Biochemist: The surface in question belongs to a periplasmic protein from Roseimaritima. The binder, a nanobody, covers a mostly helical face where valines, threonines and a methionine sit among acidic residues and an arginine. Both chains are numbered sequentially from their first residue as shown.
Target: MPQLSLDECVSASLLRVCGADVVRDVRCESHEGKVTLTGSVSNREDLAMCGTVARTVPNVRSVDNQLTVADEA
Starting binder: EVQLVESGGGLVQAGGSLGLSCSASGLTSSILINGWYRQAPGKQREFVARIMESGSTRYADTVKGRFTISRDNAKNTVYLQMNSLKPEDTAVYYCSSFGSGNNEYWGQGTLVTVSS

Modelled complex:
């Protein structure tokens, strides 16, 4: 089987740690150790959590957290 | 070696309260997220509550207003106060810890039974 790419590793960590309900609309791309998160989450705490978890993944040099908060009242 | 040990589970009547705790030992990295999950027999594990290192909390809709998560960083202990318990809250409750080293740890679980 092929090795997981960096964005696949980040996505797996996000799913496992944050949960499918949090990351349902989260997308991850990587370029040379820079990970970009796009899409939406339900609140600012989930936005911060996704960034925090992504930064912990081995070989991630930086995280560009472009997530937005949906459903804010 | 990292160990999480839950305690406080037991039998309680509907409408009652029960406090759970989760003690962590052997940690080698900073704790970023602590959580509580539960699994009823024959069902998938579900999220209950989490607390971030900032102190921010989030709850499953089914427990919001009844359960409170808290943490004592000096003791490396996470708590779940469960009030207004219902039979549907019956499950094995698991605590989790996620650290800065991309490490996730789980306890062995503690059974909570809520009778009518």
């Amino acid at each position: 089987m092929p090795q997981l790419s960096l964005d696949e590793c980040v996505s797996a960590s996000l799913l496992r740690v944050c949960g499918a309900d949090v990351v349902r609309d989260v997308r991850c791309e990587s370029h040379e150790g820079k990970v970009t998160l796009t899409g939406s989450v339900s609140n600012r705490e989930d936005l911060a959590m996704c960034g925090t978890v992504a930064r912990t993944v081995p070989n991630v040099r930086s995280v560009d957290n472009q997530l937005t908060v949906a459903d804010e009242a | 070696e990292v160990q999480l040990v839950e305690s406080g589970g037991g039998l309680v009547q509907a409408g009652g309260s029960l406090g759970l705790s989760c003690s962590a030992s052997g940690l080698t990295s900073s704790i970023l997220i602590n959580g509580w999950y539960r699994q009823a027999p024959g069902k998938q594990r579900e999220f209950v509550a989490r607390i971030m290192e900032s102190g921010s909390t989030r709850y499953a809709d089914t427990v919001k207003g009844r359960f409170t998560i808290s943490r004592d960083n000096a003791k490396n202990t996470v708590y779940l106060q469960m009030n207004s318990l219902k039979p549907e809250d019956t499950a094995v409750y698991y605590c989790s810890s996620f650290g800065s080293g991309n490490n996730e740890y789980w306890g062995q679980g503690t059974l909570v039974t809520v009778s009518s």
What holds the two together at the outset?

Structural biologist: Three loops do. In CDR1, the binder's L32 lies against the target's T52 and I33 against M49. In CDR2, R50 pairs with D46, hydrogen-bonds to the backbone of C18 and rests on M49, which M52 also covers; S56 meets E45, and R58 forms a second salt bridge with D46. In CDR3, F98 sits among V17, V53 and T56, N102 hydrogen-bonds to T56, and E104 pairs with R16. All of these structures and binding effects are computed; plausible as they are, none has been measured.

Biochemist: The first step makes three changes: I to R at position 33 in CDR1, and S to N at position 100 and N to T at position 102 in CDR3. I33 covers M49, S100 only grazes T56, and N102 bonds to T56. What happens?

Structural biologist: Together they are predicted to destabilize the complex strongly, so the starting design stays the best. The model no longer settles on a trustworthy arrangement, so there are no new contacts to read. One likely contributor is R33, which would put a charge where an oily side chain met M49, but the three changes can't be separated.

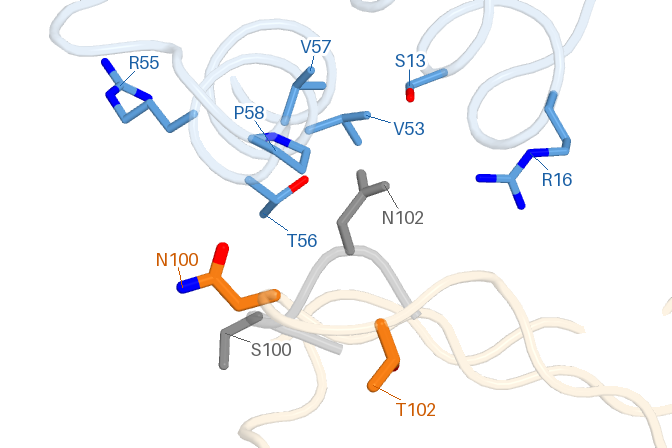
Close-up of N102T and S100N, the variant laid onto the earlier design's pose, with old side chains gray, new ones orange and the target's S13, R16, V53, R55, T56, V57 and P58 blue. Dashes in these pictures mark polar contacts in a single prediction; only those that persist from model to model count as bonds in the text.

Biochemist: The second step pairs S to Y at position 56 in CDR2, beside E45, with E to L at position 104 in CDR3, where the glutamate pairs with R16. How does that fare?

Structural biologist: The pair is predicted to stabilize the complex strongly, and it becomes the best design so far. Y56 still rests on E45, now with a larger aromatic side chain. L104 gives up the salt bridge and only grazes R16. On paper that is a loss, so the contacts don't explain the gain, nor do they show which change brings it.

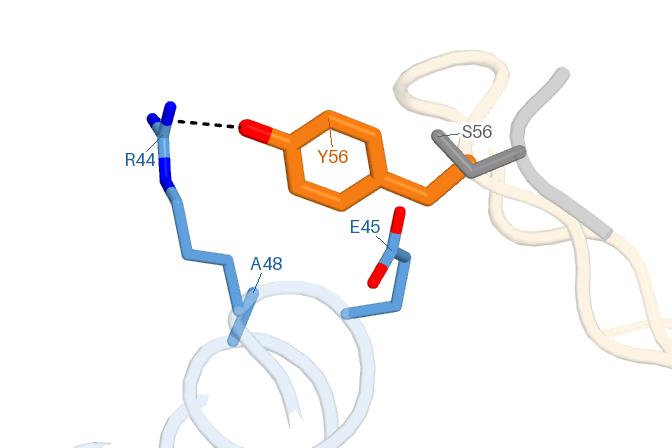
Close-up of S56Y, with the target's R44, E45 and A48 drawn.

Biochemist: Next comes T to K at position 57, also in CDR2. T57 has only a light touch on E45. Does a positive charge near that glutamate matter?

Structural biologist: It is predicted to leave stability about where it was, so T57 stays. K57 finds no lasting partner on the target, E45 included. L104 now lies more firmly against R16, but that brings no predicted benefit. Lysine is long and flexible, so it may simply stay in water here.

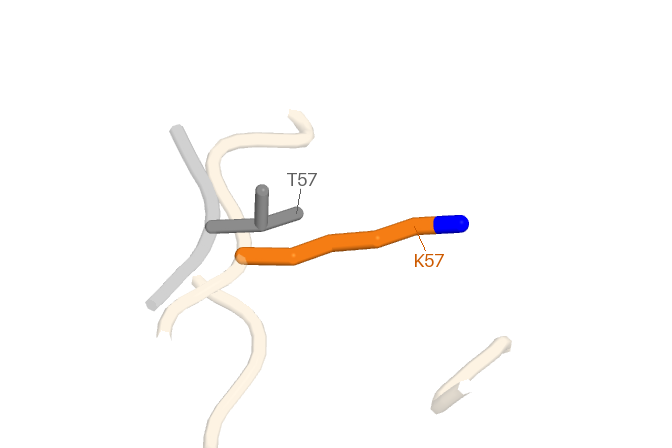
Close-up of T57K, with no target residue close enough to be drawn.

Biochemist: The fourth step is L to W at position 104, the CDR3 residue that brushes R16. What does the larger aromatic do?

Structural biologist: It is predicted to destabilize the complex strongly, and L104 is kept. The model loses confidence in how the binder sits at all. Tryptophan is much bulkier than leucine, so there may be no room for it at this spot.

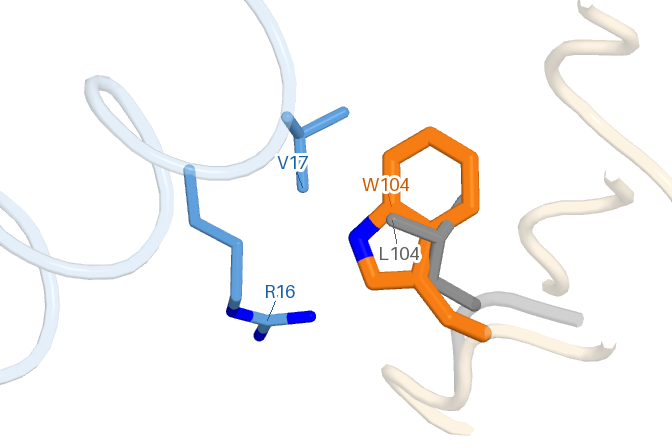
Close-up of L104W, with the target's R16 and V17 drawn.

Biochemist: Now Y to M at position 56 in CDR2, replacing the aromatic that rests on E45. Does a flexible, oily side chain serve as well?

Structural biologist: No, this change is predicted to destabilize the complex strongly, so Y56 remains. M56 leaves E45 and only skims N43. The effect also reaches the neighbouring R50, which gains packing on C18 but loses its salt bridge with D46. That lost charge pairing is a likely part of the cost.

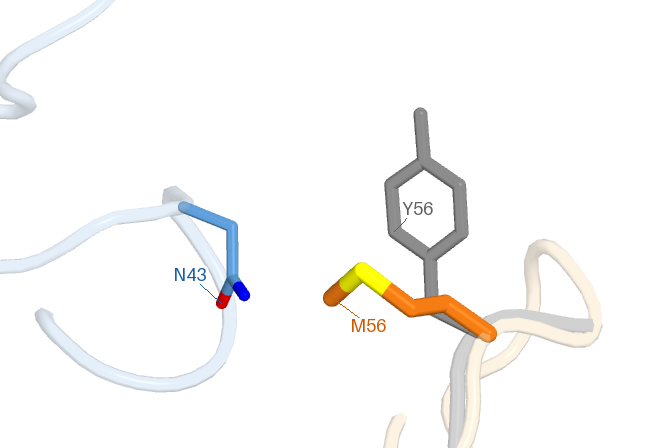
Close-up of Y56M, the old binder laid onto the new pose, with the target's N43 drawn.

Biochemist: The sixth step joins R to K at position 58 in CDR2 with S to N at position 100 in CDR3. R58 pairs with D46 and S100 grazes T56. Does the kind of positive charge matter?

Structural biologist: Hardly, it seems: the two changes together are predicted to be close to neutral, and neither is carried forward. K58 keeps both the salt bridge and the packing on D46, and N100 touches T56 as lightly as the serine did. Like charge replaces like charge, which fits the flat result.

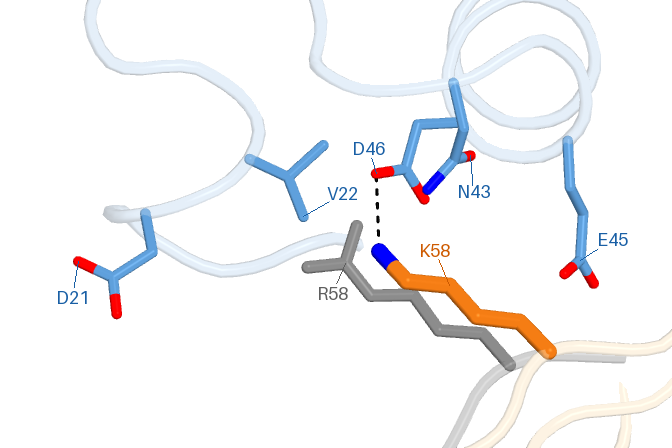
Close-up of R58K, with the target's D21, V22, N43, E45 and D46 drawn.

Biochemist: The next step is F to V at position 98, the CDR3 aromatic set among V17, V53 and T56. Can a smaller oily residue hold that place?

Structural biologist: Apparently not; it is predicted to destabilize the complex strongly, and F98 stays. V98 barely reaches T52 and T56, and the whole binder shifts. Y37 picks up V17, but L32 leaves T52, R50 loses D46, N102 loses its bond to T56, and the binder's R45 ends up near the target's R16, like charge facing like. Valine is probably too small to fill the phenylalanine's place.

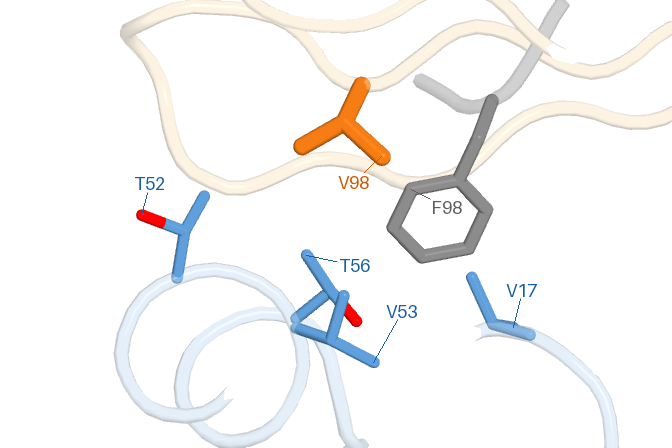
Close-up of F98V, with the target's V17, T52, V53 and T56 drawn.

Biochemist: Step eight returns to position 58 in CDR2, this time R to S. That removes the charge that pairs with D46. What follows?

Structural biologist: The change is predicted to stabilize the complex, and S58 joins the best design so far. The salt bridge is gone, and the short serine rests on E45 instead. Perhaps the exposed charge pair never repaid the cost of pulling both partners out of water. R50 still offers D46 a positive charge.

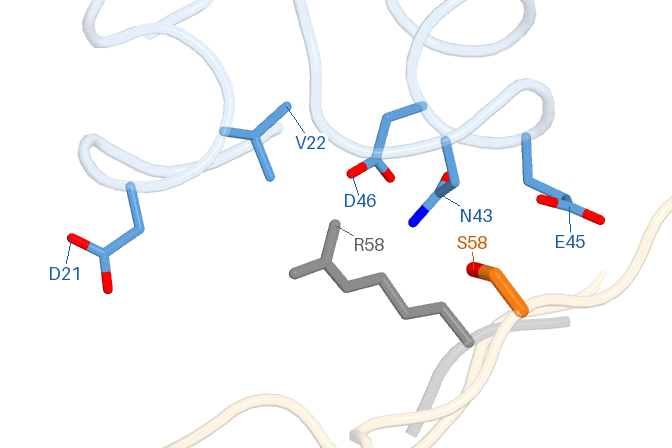
Close-up of R58S, with the target's D21, V22, N43, E45 and D46 drawn.

Biochemist: Three changes come next: E to D at position 53 and Y to G at position 56, both in CDR2, and G to S at position 101 in CDR3. In the current design Y56 rests on A48, while the other two have no lasting contact. What does the trio do?

Structural biologist: It is predicted to stabilize the complex, and all three are carried forward. D53 and S101 still make no steady contact, and G56 gives up the one on A48. No new contact accounts for the gain, and it can't be assigned to any one of the three. What it does suggest is that, in this setting, a side chain at position 56 is dispensable.

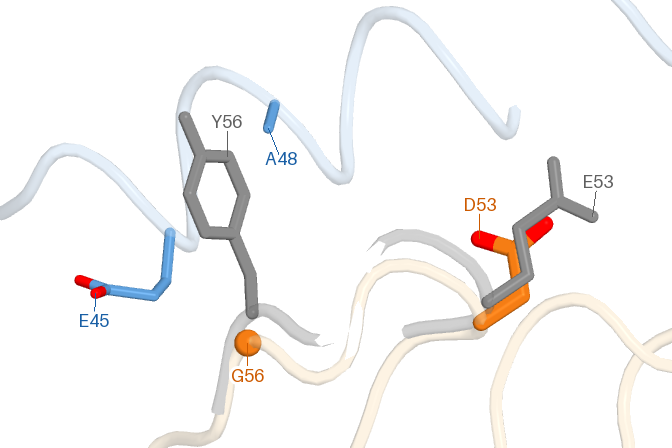
Close-up of Y56G and E53D, with the target's E45 and A48 drawn.

Biochemist: The tenth step is N to G at position 102 in CDR3. The asparagine now hydrogen-bonds to S13, R16 and T56, and its backbone bonds to R16 as well. How much of that rests on the side chain?

Structural biologist: A good deal, by this prediction: the change destabilizes the complex, plainly though not drastically, and N102 is kept. G102 retains only the backbone bond to R16. The polar side chain's bonds and its packing on T56 disappear, which is the likely reason.

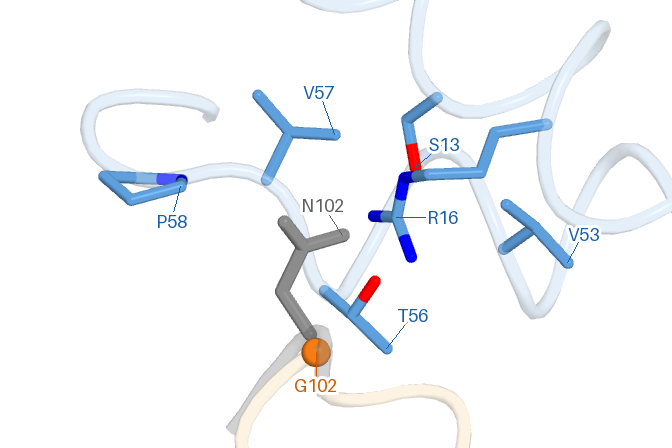
Close-up of N102G, with the target's S13, R16, V53, T56, V57 and P58 drawn.

Biochemist: Then G to V at position 99, next to F98 in CDR3. The glycine only just meets T56. Does a small branched side chain change anything?

Structural biologist: Yes, it is predicted to stabilize the complex, and V99 enters the best design so far. Yet its contact with T56 is as light as the glycine's, so the contacts don't explain the gain. Valine does restrict a loop's backbone more than glycine, and a steadier loop is one possible reason.

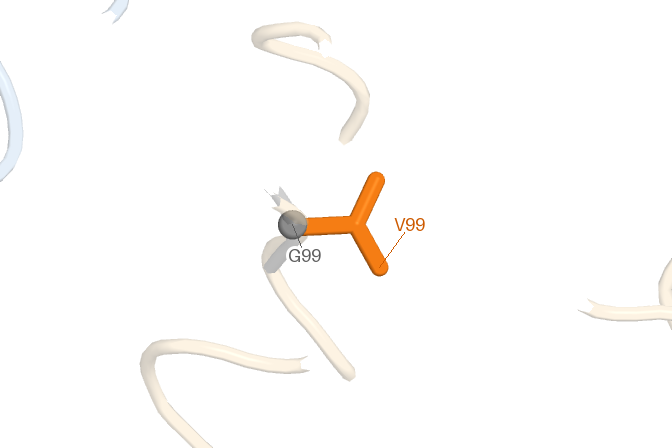
Close-up of G99V, with no target residue close enough to be drawn.

Biochemist: Would more bulk at the same place go further? Step twelve is V to L at position 99.

Structural biologist: It is predicted to make next to no difference, so V99 stays. L99 grazes T56 just as the valine does, and the extra size brings no firmer contact.

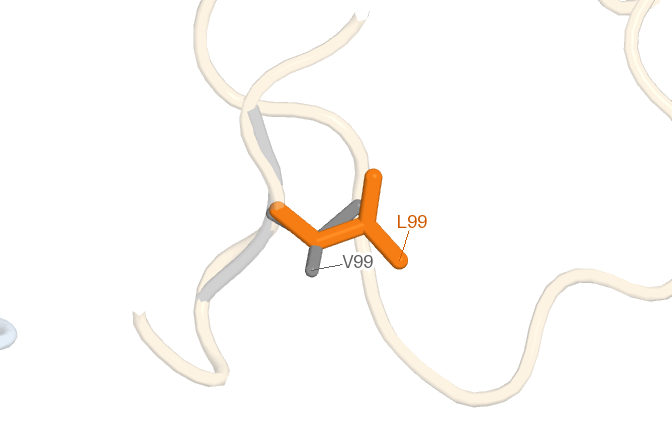
Close-up of V99L, with no target residue close enough to be drawn.

Biochemist: Step thirteen combines R to K at position 50 in CDR2 with S to F at position 100 and N to R at position 103 in CDR3. R50 holds D46, M49 and the backbone of C18; S100 and N103 lightly touch T56 and R16. What is the result?

Structural biologist: The three together are predicted to destabilize the complex strongly, and none is kept. K50 holds on to D46 but loses both the bond to C18 and the packing on M49. F100 and R103 end up without steady contacts, and N102 loses its bond to S13 and its backbone bond to R16. Lysine carries the charge but has fewer hydrogen-bonding groups than arginine, which may be part of the cost.

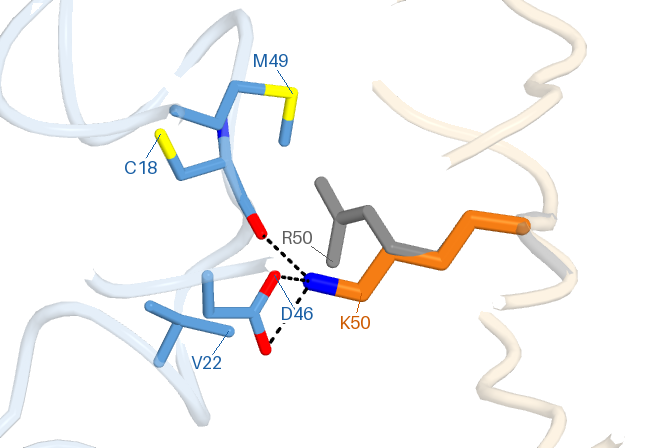
Close-up of R50K, the old binder laid onto the new pose, with the target's C18, V22, D46 and M49 drawn.

Biochemist: Next, R to Q at position 50 and M to F at position 52, both in CDR2, with N to D at position 102 in CDR3. M52 currently covers A48, M49 and T52. Can the interface absorb all three?

Structural biologist: It is predicted not to: the complex is strongly destabilized, and the best design so far is unchanged. No dependable binding arrangement emerges. Q50 has no charge to offer D46, a likely contributor, though the shares of the three changes remain unknown.

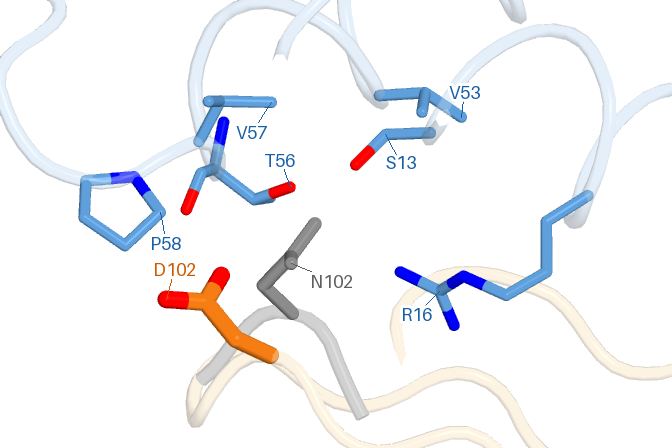
Close-up of N102D, the variant laid onto the earlier design's pose, with the target's S13, R16, V53, T56, V57 and P58 drawn.

Biochemist: The fifteenth step changes L to F at position 32 in CDR1, which lies on T52, and R to L at position 50 in CDR2. What does an oily residue do in the arginine's place?

Structural biologist: With L32F alongside, it is predicted to destabilize the complex strongly, so L32 and R50 both stay. Again the model can't place the binder with confidence. Leucine can neither pair with D46 nor hydrogen-bond to C18, which probably counts against it, but F32 may share the blame.

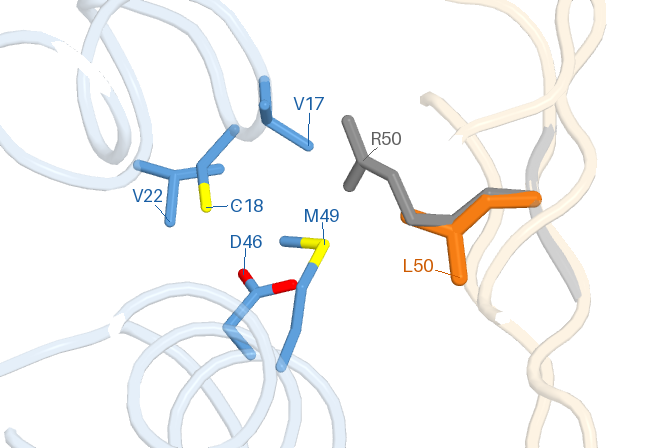
Close-up of R50L, the variant laid onto the earlier design's pose, with the target's V17, C18, V22, D46 and M49 drawn.

Biochemist: Step sixteen puts in two phenylalanines: S to F at position 58 in CDR2, where the serine grazes E45 and D46, and L to F at position 104 in CDR3, where the leucine grazes R16 and V17. Do the aromatics find partners?

Structural biologist: They do, yet the pair is predicted to destabilize the complex strongly, and neither is kept. F58 lies on N43, F104 on V17, and N102 adds packing on V57 and P58. More contact comes with a worse prediction, and the contacts don't say why.

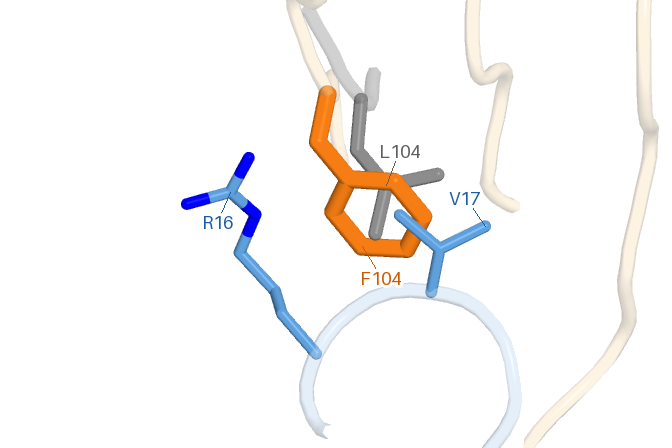
Close-up of L104F, with the target's R16 and V17 drawn.

Biochemist: The last step is F to I at position 98 in CDR3. Isoleucine is larger than valine but not aromatic. Is that enough among V17, V53 and T56?

Structural biologist: It is not, by this prediction: the complex is strongly destabilized, and F98 stays. I98 touches only T52, and the binder shifts again. Y37 and R50 both bond to the backbone of V17, but L32 loses T52, M52 loses M49, and R50 loses its salt bridge with D46. The flat aromatic ring seems to suit this site better than a branched side chain.

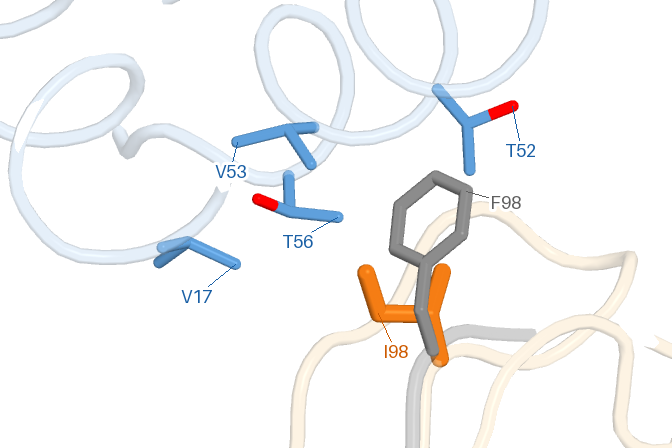
Close-up of F98I, the old binder laid onto the new pose, with the target's V17, T52, V53 and T56 drawn.

Biochemist: So which design stands at the end?

Structural biologist: The one from step eleven, which differs from the start by E53D, S56G, R58S, G99V, G101S and E104L. It is predicted to be far more stable in complex than the starting design, and its modelled interface is confident.
Final binder: EVQLVESGGGLVQAGGSLGLSCSASGLTSSILINGWYRQAPGKQREFVARIMDSGGTSYADTVKGRFTISRDNAKNTVYLQMNSLKPEDTAVYYCSSFVSSNNLYWGQGTLVTVSS

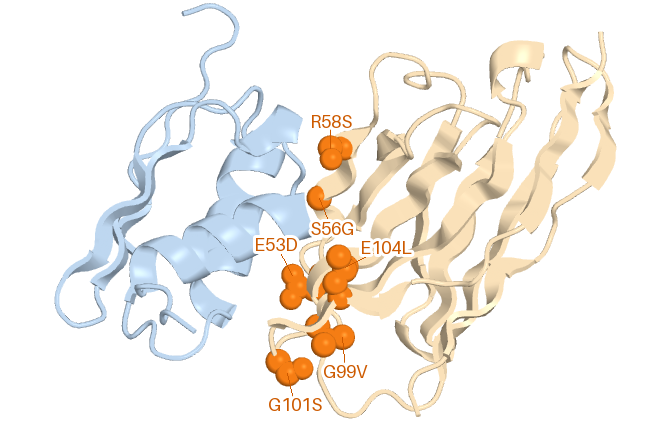
The whole final complex, with the target pale blue, the binder pale orange, and the side chains that differ from the start shown as orange spheres.

Biochemist: What, then, does this target want from a binder?

Structural biologist: The predictions favor an aromatic at position 98, set among V17, V53 and T56; valine and isoleucine, each tried alone, both fail there. They favor arginine at position 50, which reaches D46, M49 and the backbone of C18 at once. Lysine, glutamine and leucine all do badly in its place, though always with other changes alongside. Position 102 wants asparagine to bond with S13, R16 and T56: glycine alone costs stability, while threonine and aspartate appear only in failed combinations. L32, I33 and M52 supply oily cover over T52, M49 and A48, but no step tests them singly.

Biochemist: And what is best avoided?

Structural biologist: Bulk at position 104, where leucine does well, tryptophan alone does badly, and phenylalanine does badly alongside S58F. A second positive charge at position 58 isn't needed either, since serine is predicted to be better than arginine. Position 56 can be bare glycine in the final setting, though methionine hurts in an earlier one. At position 99, valine improves on glycine and leucine adds nothing more. The broader lesson is that counting contacts misleads here: dropping a salt bridge can go with a gain, and adding aromatic packing can go with a loss.